# Reading a nanobody interface on 4-oxalocrotonate tautomerase

The target is a 4-oxalocrotonate tautomerase from Bacillaceae. The site consists mostly of loops, joining the start of the chain to a stretch near its end.

Target sequence: MPLVKVYLKNRIGIDKQSIAINLRNIMQKVLHVPLQDGPVMFLEIEESNWFMPEGWDEEFVFVEVLMFPGRKKETKETLIVEFTAAISQSLNISKNSIITTLHEPHLDNWGIRGGKQASSVGINFDLEV

Starting nanobody (VHH), numbered sequentially rather than by an antibody scheme: QVQLQESGGGLVQAGGSLRLSCAASGNSISTYLMGWYRQAPGKERELVASINYNGGTYYADSVKGRFTISRDNAKNTVYLQMNSLKPEDTAVYYCAALDARGWGGVILLPDEVDYWGQGTQVTVSS

Predicted starting complex, target first:
Amino acid sequence: MPLVKVYLKNRIGIDKQSIAINLRNIMQKVLHVPLQDGPVMFLEIEESNWFMPEGWDEEFVFVEVLMFPGRKKETKETLIVEFTAAISQSLNISKNSIITTLHEPHLDNWGIRGGKQASSVGINFDLEV
Amino acid sequence: QVQLQESGGGLVQAGGSLRLSCAASGNSISTYLMGWYRQAPGKERELVASINYNGGTYYADSVKGRFTISRDNAKNTVYLQMNSLKPEDTAVYYCAALDARGWGGVILLPDEVDYWGQGTQVTVSS
Repeated sequence: MPLVKVYLKNRIGIDKQSIAINLRNIMQKVLHVPLQDGPVMFLEIEESNWFMPEGWDEEFVFVEVLMFPGRKKETKETLIVEFTAAISQSLNISKNSIITTLHEPHLDNWGIRGGKQASSVGINFDLEV
Repeated sequence: QVQLQESGGGLVQAGGSLRLSCAASGNSISTYLMGWYRQAPGKERELVASINYNGGTYYADSVKGRFTISRDNAKNTVYLQMNSLKPEDTAVYYCAALDARGWGGVILLPDEVDYWGQGTQVTVSS
């Protein structure tokens, strides 16, 4: 079950709904998750709270993905590549201006289904993914 | 909001087969974690099999290889195919549903069940 947070400087003209649909489609293809799974949240940072080091692109984007552990390295590489490409194209920014991190908390550290640990509910997904 | 009605129970000789059906009405169960429990006289209810929205399944050790759970979302129905039946399988079988909101997992816990069916009797004679 992935959760996606997209941090970016607040700006006019971003079609967030289109970006979210694209990222959810990528998660379905790459992670084999249903489209009804995988919320995407935008965290828009006001310019007064946005401080980039000298030489960094002001249109930098940071992507945080929280996901269950167990996917292959190659699957995670594909996810990063495709997220980067989709965001670069949608926002018309360099791929070098996008950082994606994947976080895989242990199943004991997920509270789902009204407060159950994910380890207690038999999490299963395709082991070849 | 969801009503569950089991059918397909009955009397069968050991080694025989039965197919249980659980028809849901009121709402679509396409995103639900669905399961079959059974309760023999004087025993607690036990989870027999379950199936989540993505097709992931669970089977109790006592039924693995003999029972198959499946779903048909177009008919809003869940099935339990029971093969190679044994007298120990004699019980009332209950359909159970949890609206999991798309969250994963195949273990349906009894304290989470949102909707229970009325049960159907399966009797396996030796």

The binder reaches this site mainly through CDR3. Its Val106 and Ile107 form backbone hydrogen bonds with the target's Val121–Gly122 segment, while its Asp111 and Glu112 form salt bridges with target Lys116 and Arg113, respectively. In CDR2, Tyr53 meets target Pro34 and Asp37.

Every structure here, and every gain, loss or lack of change, is computed rather than measured. Each round makes substitutions in the working design, the best binder so far, and is compared with it.

## CDR3 between the target's Met1 and Lys116

What does Leu98→Phe + Gly104→Glu + Asp114→Gln do in round 1? Leu98 grazes target Arg113, Gly104 grazes target Arg113 and Ile123, and Asp114 has no lasting partner.

Predicted affinity rises, and this becomes the working design. Glu104 hydrogen-bonds to the backbone of target Met1, packs against target Phe68 and uses its own backbone to bond with target Arg113. Binder Ile107 gains contact with target Gly122. These additions may outweigh the like charge of target Asp37 near Glu104 and the loss of Tyr53's hydrogen bond, though no substitution is tested alone.

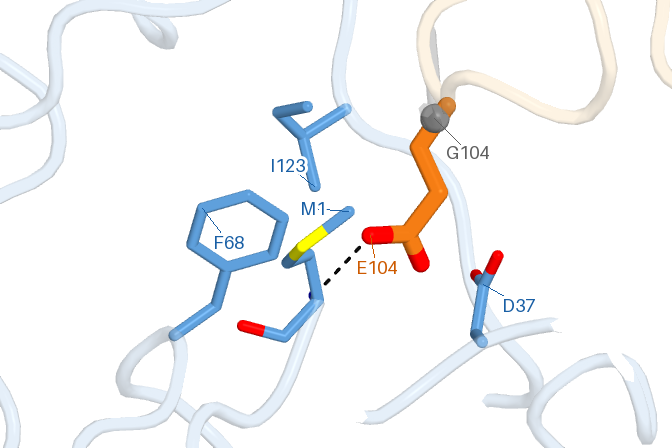
Gly104→Glu beside target Met1, Asp37, Phe68 and Ile123, with the old side chain gray, the new one orange and target residues blue. Dashes in these pictures mark polar contacts in a single prediction; only those that persist from model to model count as bonds in the text.

How does Trp103→Tyr + Gly105→Thr fare in round 2? Trp103 rests against target Met1, Ile112 and Arg113, while Gly105 lightly touches target Arg113 and Val121 through Ile123.

The pair is predicted to diminish binding sharply, leaving no reliable binding arrangement. Tyrosine offers less ring surface, and threonine may crowd a spot that suits glycine. Either could be responsible.

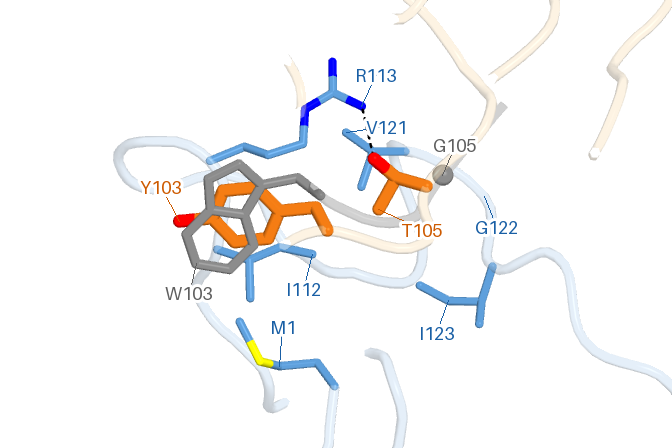
Trp103→Tyr + Gly105→Thr near target Met1, Ile112, Arg113 and Val121 through Ile123.

What follows from Leu109→Ile + Asp111→Asn in round 3? Both original residues meet target Lys116, leucine by packing and aspartate through a salt bridge.

Predicted affinity falls steeply, and the binder cannot be placed with confidence. Asparagine keeps aspartate's size but removes the charge that pairs with lysine. Isoleucine's branch near the backbone may also fit poorly.

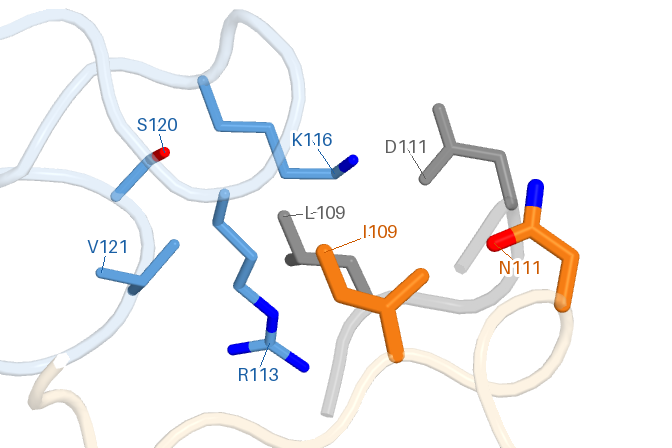
Leu109→Ile + Asp111→Asn near target Arg113, Lys116, Ser120 and Val121.

Round 4 brings Glu104→Ile + Leu109→Gln; what happens? Glu104 engages target Met1, Phe68 and Arg113, and Leu109 lies against target Lys116.

Predicted affinity falls. Ile104 packs against target Phe68 and Ile123 and keeps the backbone bond to Arg113, but loses the bond to Met1. Gln109 still meets target Lys116 and adds hydrogen bonds to Ser120. The bond to Met1 may be worth more than these gains, although glutamine could carry its own cost.

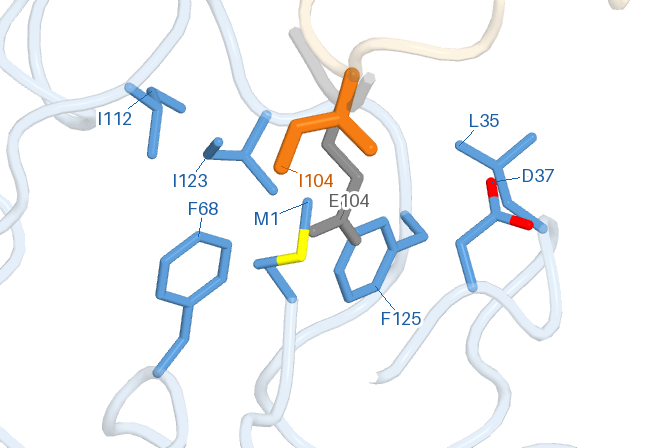
Glu104→Ile among target Met1, Leu35, Asp37, Phe68, Ile112, Ile123 and Phe125.

What is the effect of Leu33→Phe + Asp111→Phe in round 5? Leu33, in CDR1, only brushes target Arg113, whereas Asp111 pairs with target Lys116.

A large fall in predicted affinity follows, with no dependable model of the complex. Phenylalanine cannot form the salt bridge, a plausible cause, though added bulk in CDR1 may contribute.

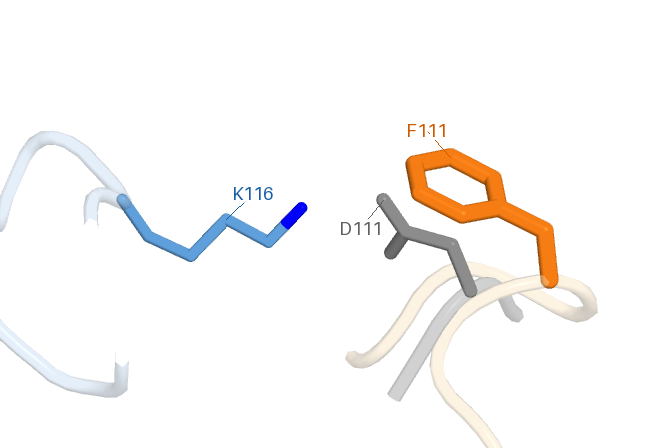
Asp111→Phe beside target Lys116, with the variant laid onto the earlier design's pose.

## The loop around the target's Arg113 and Asp37

Where does Phe98→Tyr + Glu104→Asp + Ile107→Ala lead in round 6? Phe98 grazes target Arg113, and Glu104 reaches target Met1 and Phe68. Ile107 packs against target Val121 and Gly122 while its backbone bonds to Arg113 and Val121.

The combination is predicted to diminish binding greatly, and its placement is uncertain. Shortening both Glu104 and Ile107 may withdraw too much support from the loop. The new hydroxyl's part is unknown.

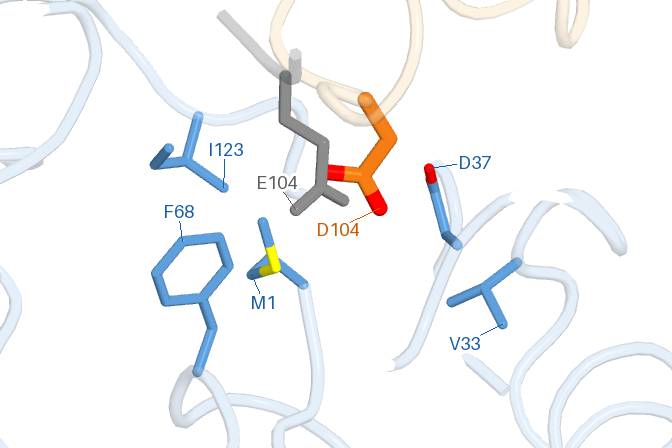
Glu104→Asp near target Met1, Val33, Asp37, Phe68 and Ile123.

How does binding respond to Phe98→Arg + Leu109→Arg in round 7? Phe98 sits at the edge of target Arg113, and Leu109 leans on target Lys116.

Predicted affinity falls a long way, and no trustworthy pose emerges. Each arginine brings positive charge toward a positive target residue, so repulsion is a reasonable inference.

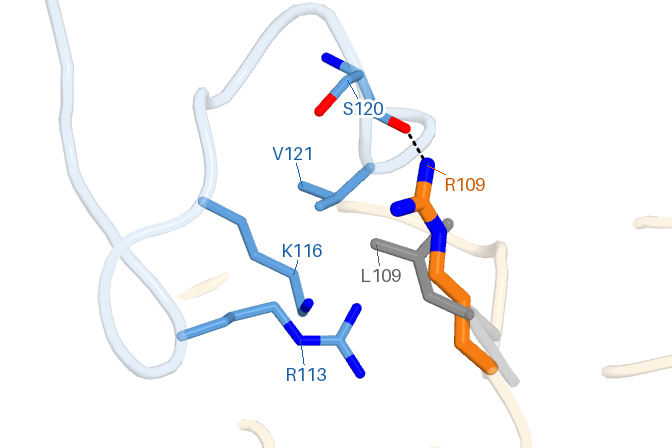
Leu109→Arg near target Arg113, Lys116, Ser120 and Val121.

What comes of Gly102→Ala + Glu104→Gln + Asp111→Asn in round 8? Gly102 skims target Asp37, Glu104 bonds to target Met1 close to that same aspartate, and Asp111 pairs with target Lys116.

These substitutions are predicted to diminish binding severely, with no convincing fit. Any relief from removing a charge near target Asp37 seems insufficient. Asn111 recurs from round 3, casting suspicion on the lost salt bridge without isolating it.

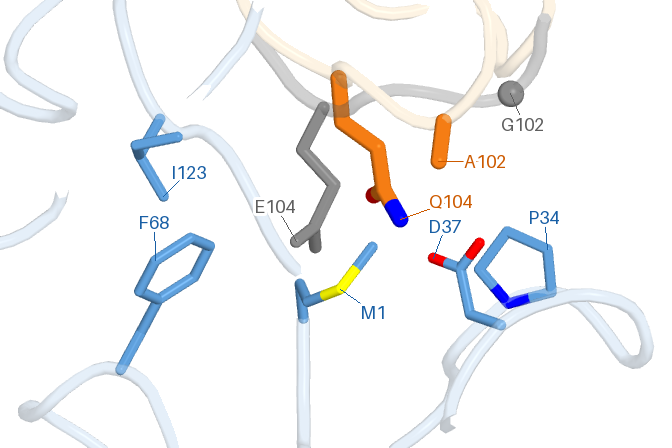
Glu104→Gln + Gly102→Ala near target Met1, Pro34, Asp37, Phe68 and Ile123, with the variant laid onto the earlier design's pose.

What does round 9 yield with Tyr53→Trp + Gly105→Asn + Asp111→Glu? Tyr53 rests on target Pro34, Gly105 lies close to target Arg113 and Val121 through Ile123, and Asp111 bridges to target Lys116.

Again predicted affinity falls sharply, and the pose is unresolved. Glutamate preserves the charge, so keeping it is no guarantee. Its extra length, a side chain at position 105 or the larger CDR2 ring could each disturb the fit.

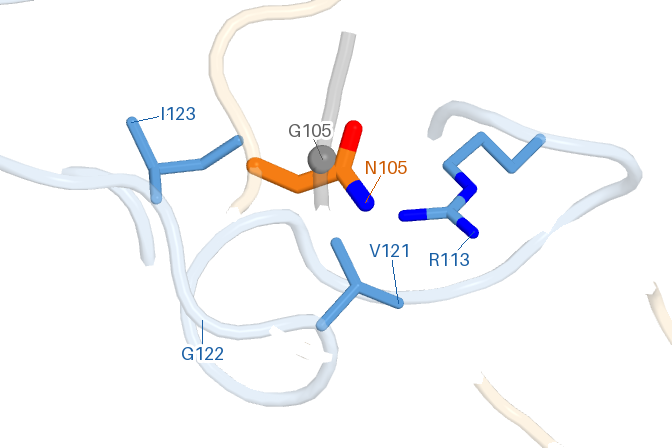
Gly105→Asn near target Arg113, Val121, Gly122 and Ile123.

How does Gly102→Arg + Leu108→Thr + Asp111→Tyr turn out in round 10? Gly102 and Leu108 make only glancing contact with target Asp37 and Arg113, respectively, while Asp111 holds target Lys116.

Predicted affinity falls heavily, and the model offers no firm placement. Tyrosine gives up the salt bridge, and arginine adds positive charge to a loop that runs past target Arg113. Both are plausible costs, inseparable from the effect of Thr108.

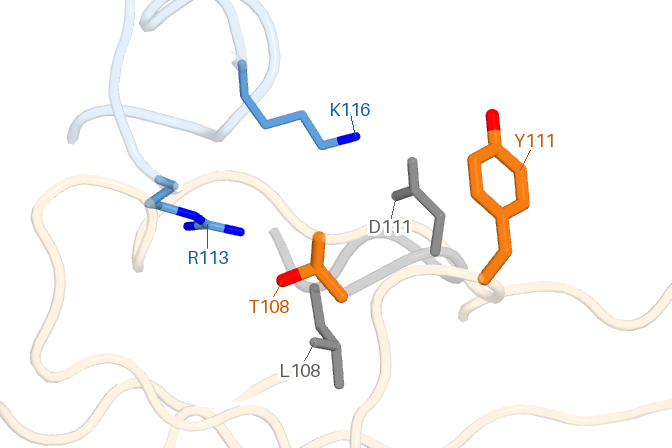
Asp111→Tyr + Leu108→Thr near target Arg113 and Lys116, with the variant laid onto the earlier design's pose.

## Along the target's Val121 and Gly122

What happens with Gly105→Ile + Val106→Leu in round 11? Gly105 skirts target Arg113 and Val121 through Ile123. Val106 pairs its backbone with target Val121 and Gly122 and packs against the latter.

The pair is predicted to diminish binding drastically, leaving no credible pose. Threonine, asparagine and isoleucine at position 105 have now each accompanied a large predicted loss. The loop may need glycine's small size or backbone freedom, though other substitutions were always present.

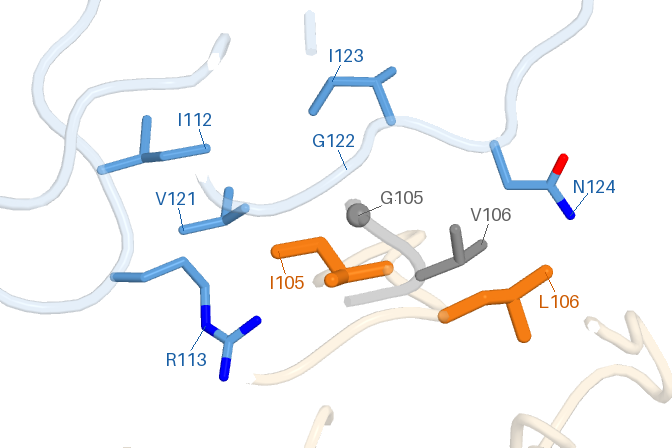
Gly105→Ile + Val106→Leu near target Ile112, Arg113 and Val121 through Asn124.

What does Val106→Ala + Ile107→Phe bring in round 12? Both original residues bond to the target's backbone and pack against its Gly122, and Ile107 also covers target Val121.

Predicted affinity falls. The backbone bonds survive and Phe107 still meets target Val121, but neither new side chain packs against Gly122. Binder Tyr53 regains its bond to target Asp37, and binder Asn54 reaches target Pro34. Those gains apparently do not repay the lost packing.

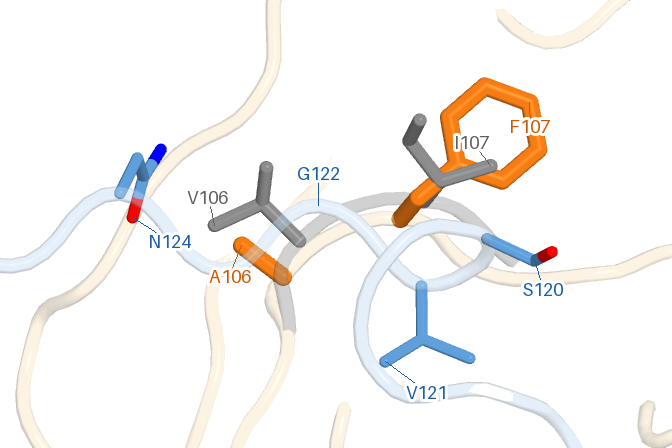
Ile107→Phe + Val106→Ala near target Ser120, Val121, Gly122 and Asn124.

## CDR2 and CDR3 near the target's Pro34 and Arg113

How does Tyr53→Phe + Glu104→Asp perform in round 13? Tyr53 touches target Pro34, and Glu104 engages target Met1, Phe68 and Arg113.

This pair is predicted to diminish binding. Phe53 has no lasting target contact. Asp104 loses glutamate's hydrogen bonds and packing yet stays near target Asp37, so the shorter acid seems to keep the repulsion without the benefits.

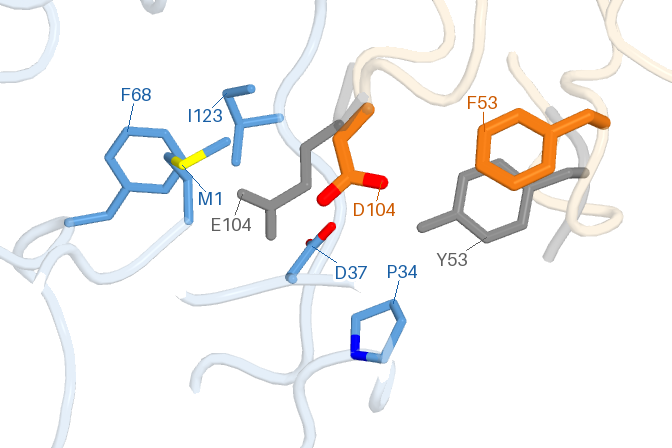
Glu104→Asp + Tyr53→Phe near target Met1, Pro34, Asp37, Phe68 and Ile123.

What results from Tyr53→Ser + Pro110→Leu in round 14? Tyr53 lies against target Pro34, while Pro110 has no regular partner.

The pair is predicted to boost binding and joins the working design. Neither new residue holds a steady target contact, although binder Asn54 now packs against target Pro34. The contacts do little to explain the gain. They do show that the ring at position 53 can be spared here, which points toward Asp104 as the likelier cost in round 13.

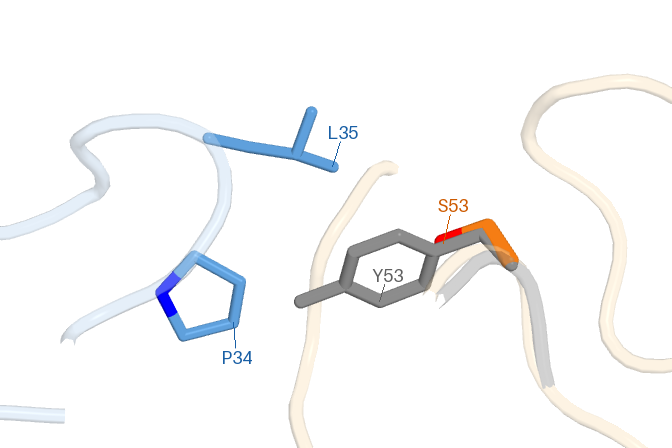
Tyr53→Ser near target Pro34 and Leu35.

What does Asp99→Glu + Gly102→Asp do in round 15? Asp99 has no lasting target contact, and Gly102 just brushes target Asp37.

Predicted affinity rises, so both substitutions are carried forward. Asp102 packs against target Ile112 and Arg113 and forms a salt bridge with the arginine. Binder Phe98 also settles against that arginine, while binder Trp103 leaves it and gains target His32 and Val33. Binder Asn54 releases target Pro34. The new charge pair is a likely contributor, consistent with the poorer results alongside alanine and arginine at 102. Glu99 makes no steady contact but could act indirectly.

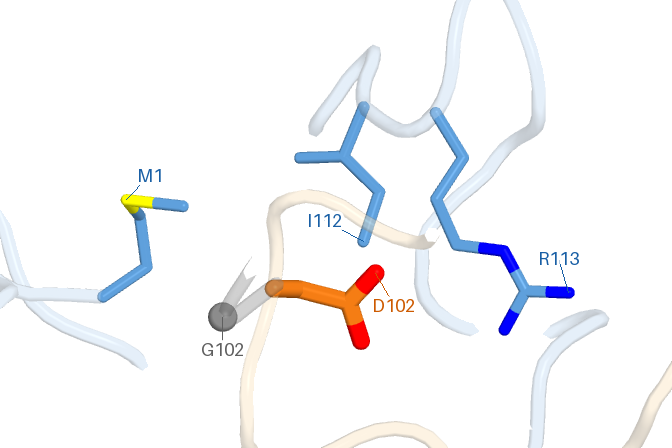
Gly102→Asp near target Met1, Ile112 and Arg113, with the old binder laid onto the new pose.

What follows from Phe98→Glu + Glu104→Gly in round 16? Phe98 packs against target Arg113. Glu104 now packs against target Met1, Phe68 and Ile123, bonds to Met1's backbone and pairs its own backbone with Asn124.

Predicted affinity falls sharply. Glu98 forms a salt bridge with target Arg113, but binder Asp102 loses its own bridge and packing and sits near target Asp37. Gly104 only grazes the target. Binder Arg101 gains a bond to target Gln36's backbone, and binder Trp103 meets target Met1. One salt bridge seems merely to replace another while Glu104's anchoring disappears.

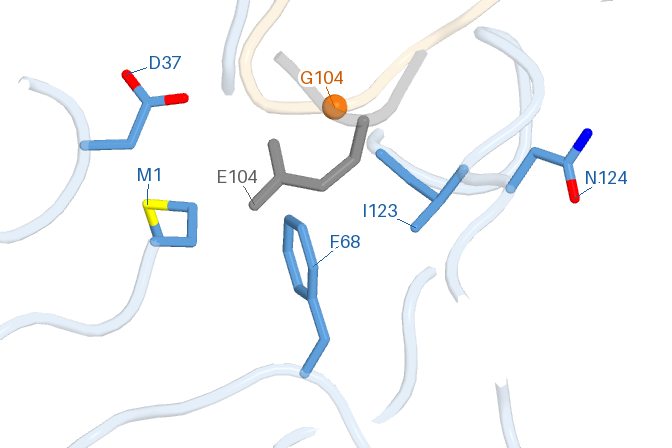
Glu104→Gly near target Met1, Asp37, Phe68, Ile123 and Asn124.

## The interface as a whole

The best design comes from round 15 and carries Tyr53→Ser + Leu98→Phe + Asp99→Glu + Gly102→Asp + Gly104→Glu + Pro110→Leu + Asp114→Gln. Its predicted affinity is far above the starting nanobody's, and its modelled interface is moderately confident.

Final sequence: QVQLQESGGGLVQAGGSLRLSCAASGNSISTYLMGWYRQAPGKERELVASINSNGGTYYADSVKGRFTISRDNAKNTVYLQMNSLKPEDTAVYYCAAFEARDWEGVILLLDEVQYWGQGTQVTVSS

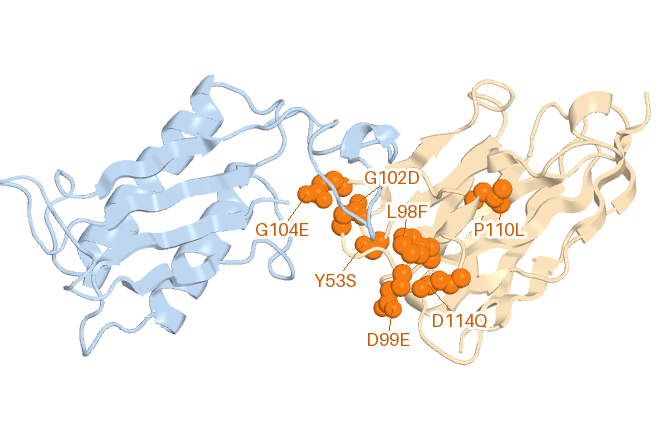
The whole final complex, with the target pale blue, the binder pale orange and side chains that differ from the start as orange spheres.

The predictions favor an interface carried by CDR3, with acids facing the target's positive residues: binder Asp102 and Glu112 at Arg113, and binder Asp111 at Lys116. Binder Phe98 and Leu109 pack against that arginine and lysine, respectively. Position 104 favors glutamate, long enough to reach target Met1 and Phe68. A large aromatic at 103 covers target His32 through Pro34 and Phe125, and tryptophan also hydrogen-bonds to target Asp37. Glycine at 105, followed by branched, nonpolar Val106 and Ile107, suits the close approach to the target's backbone.

The predictions discourage adding positive charge near target Arg113 or Lys116, placing a side chain at binder position 105, shortening Glu104 or replacing Asp111. Because substitutions always came in groups, these preferences are inferences from recurring patterns.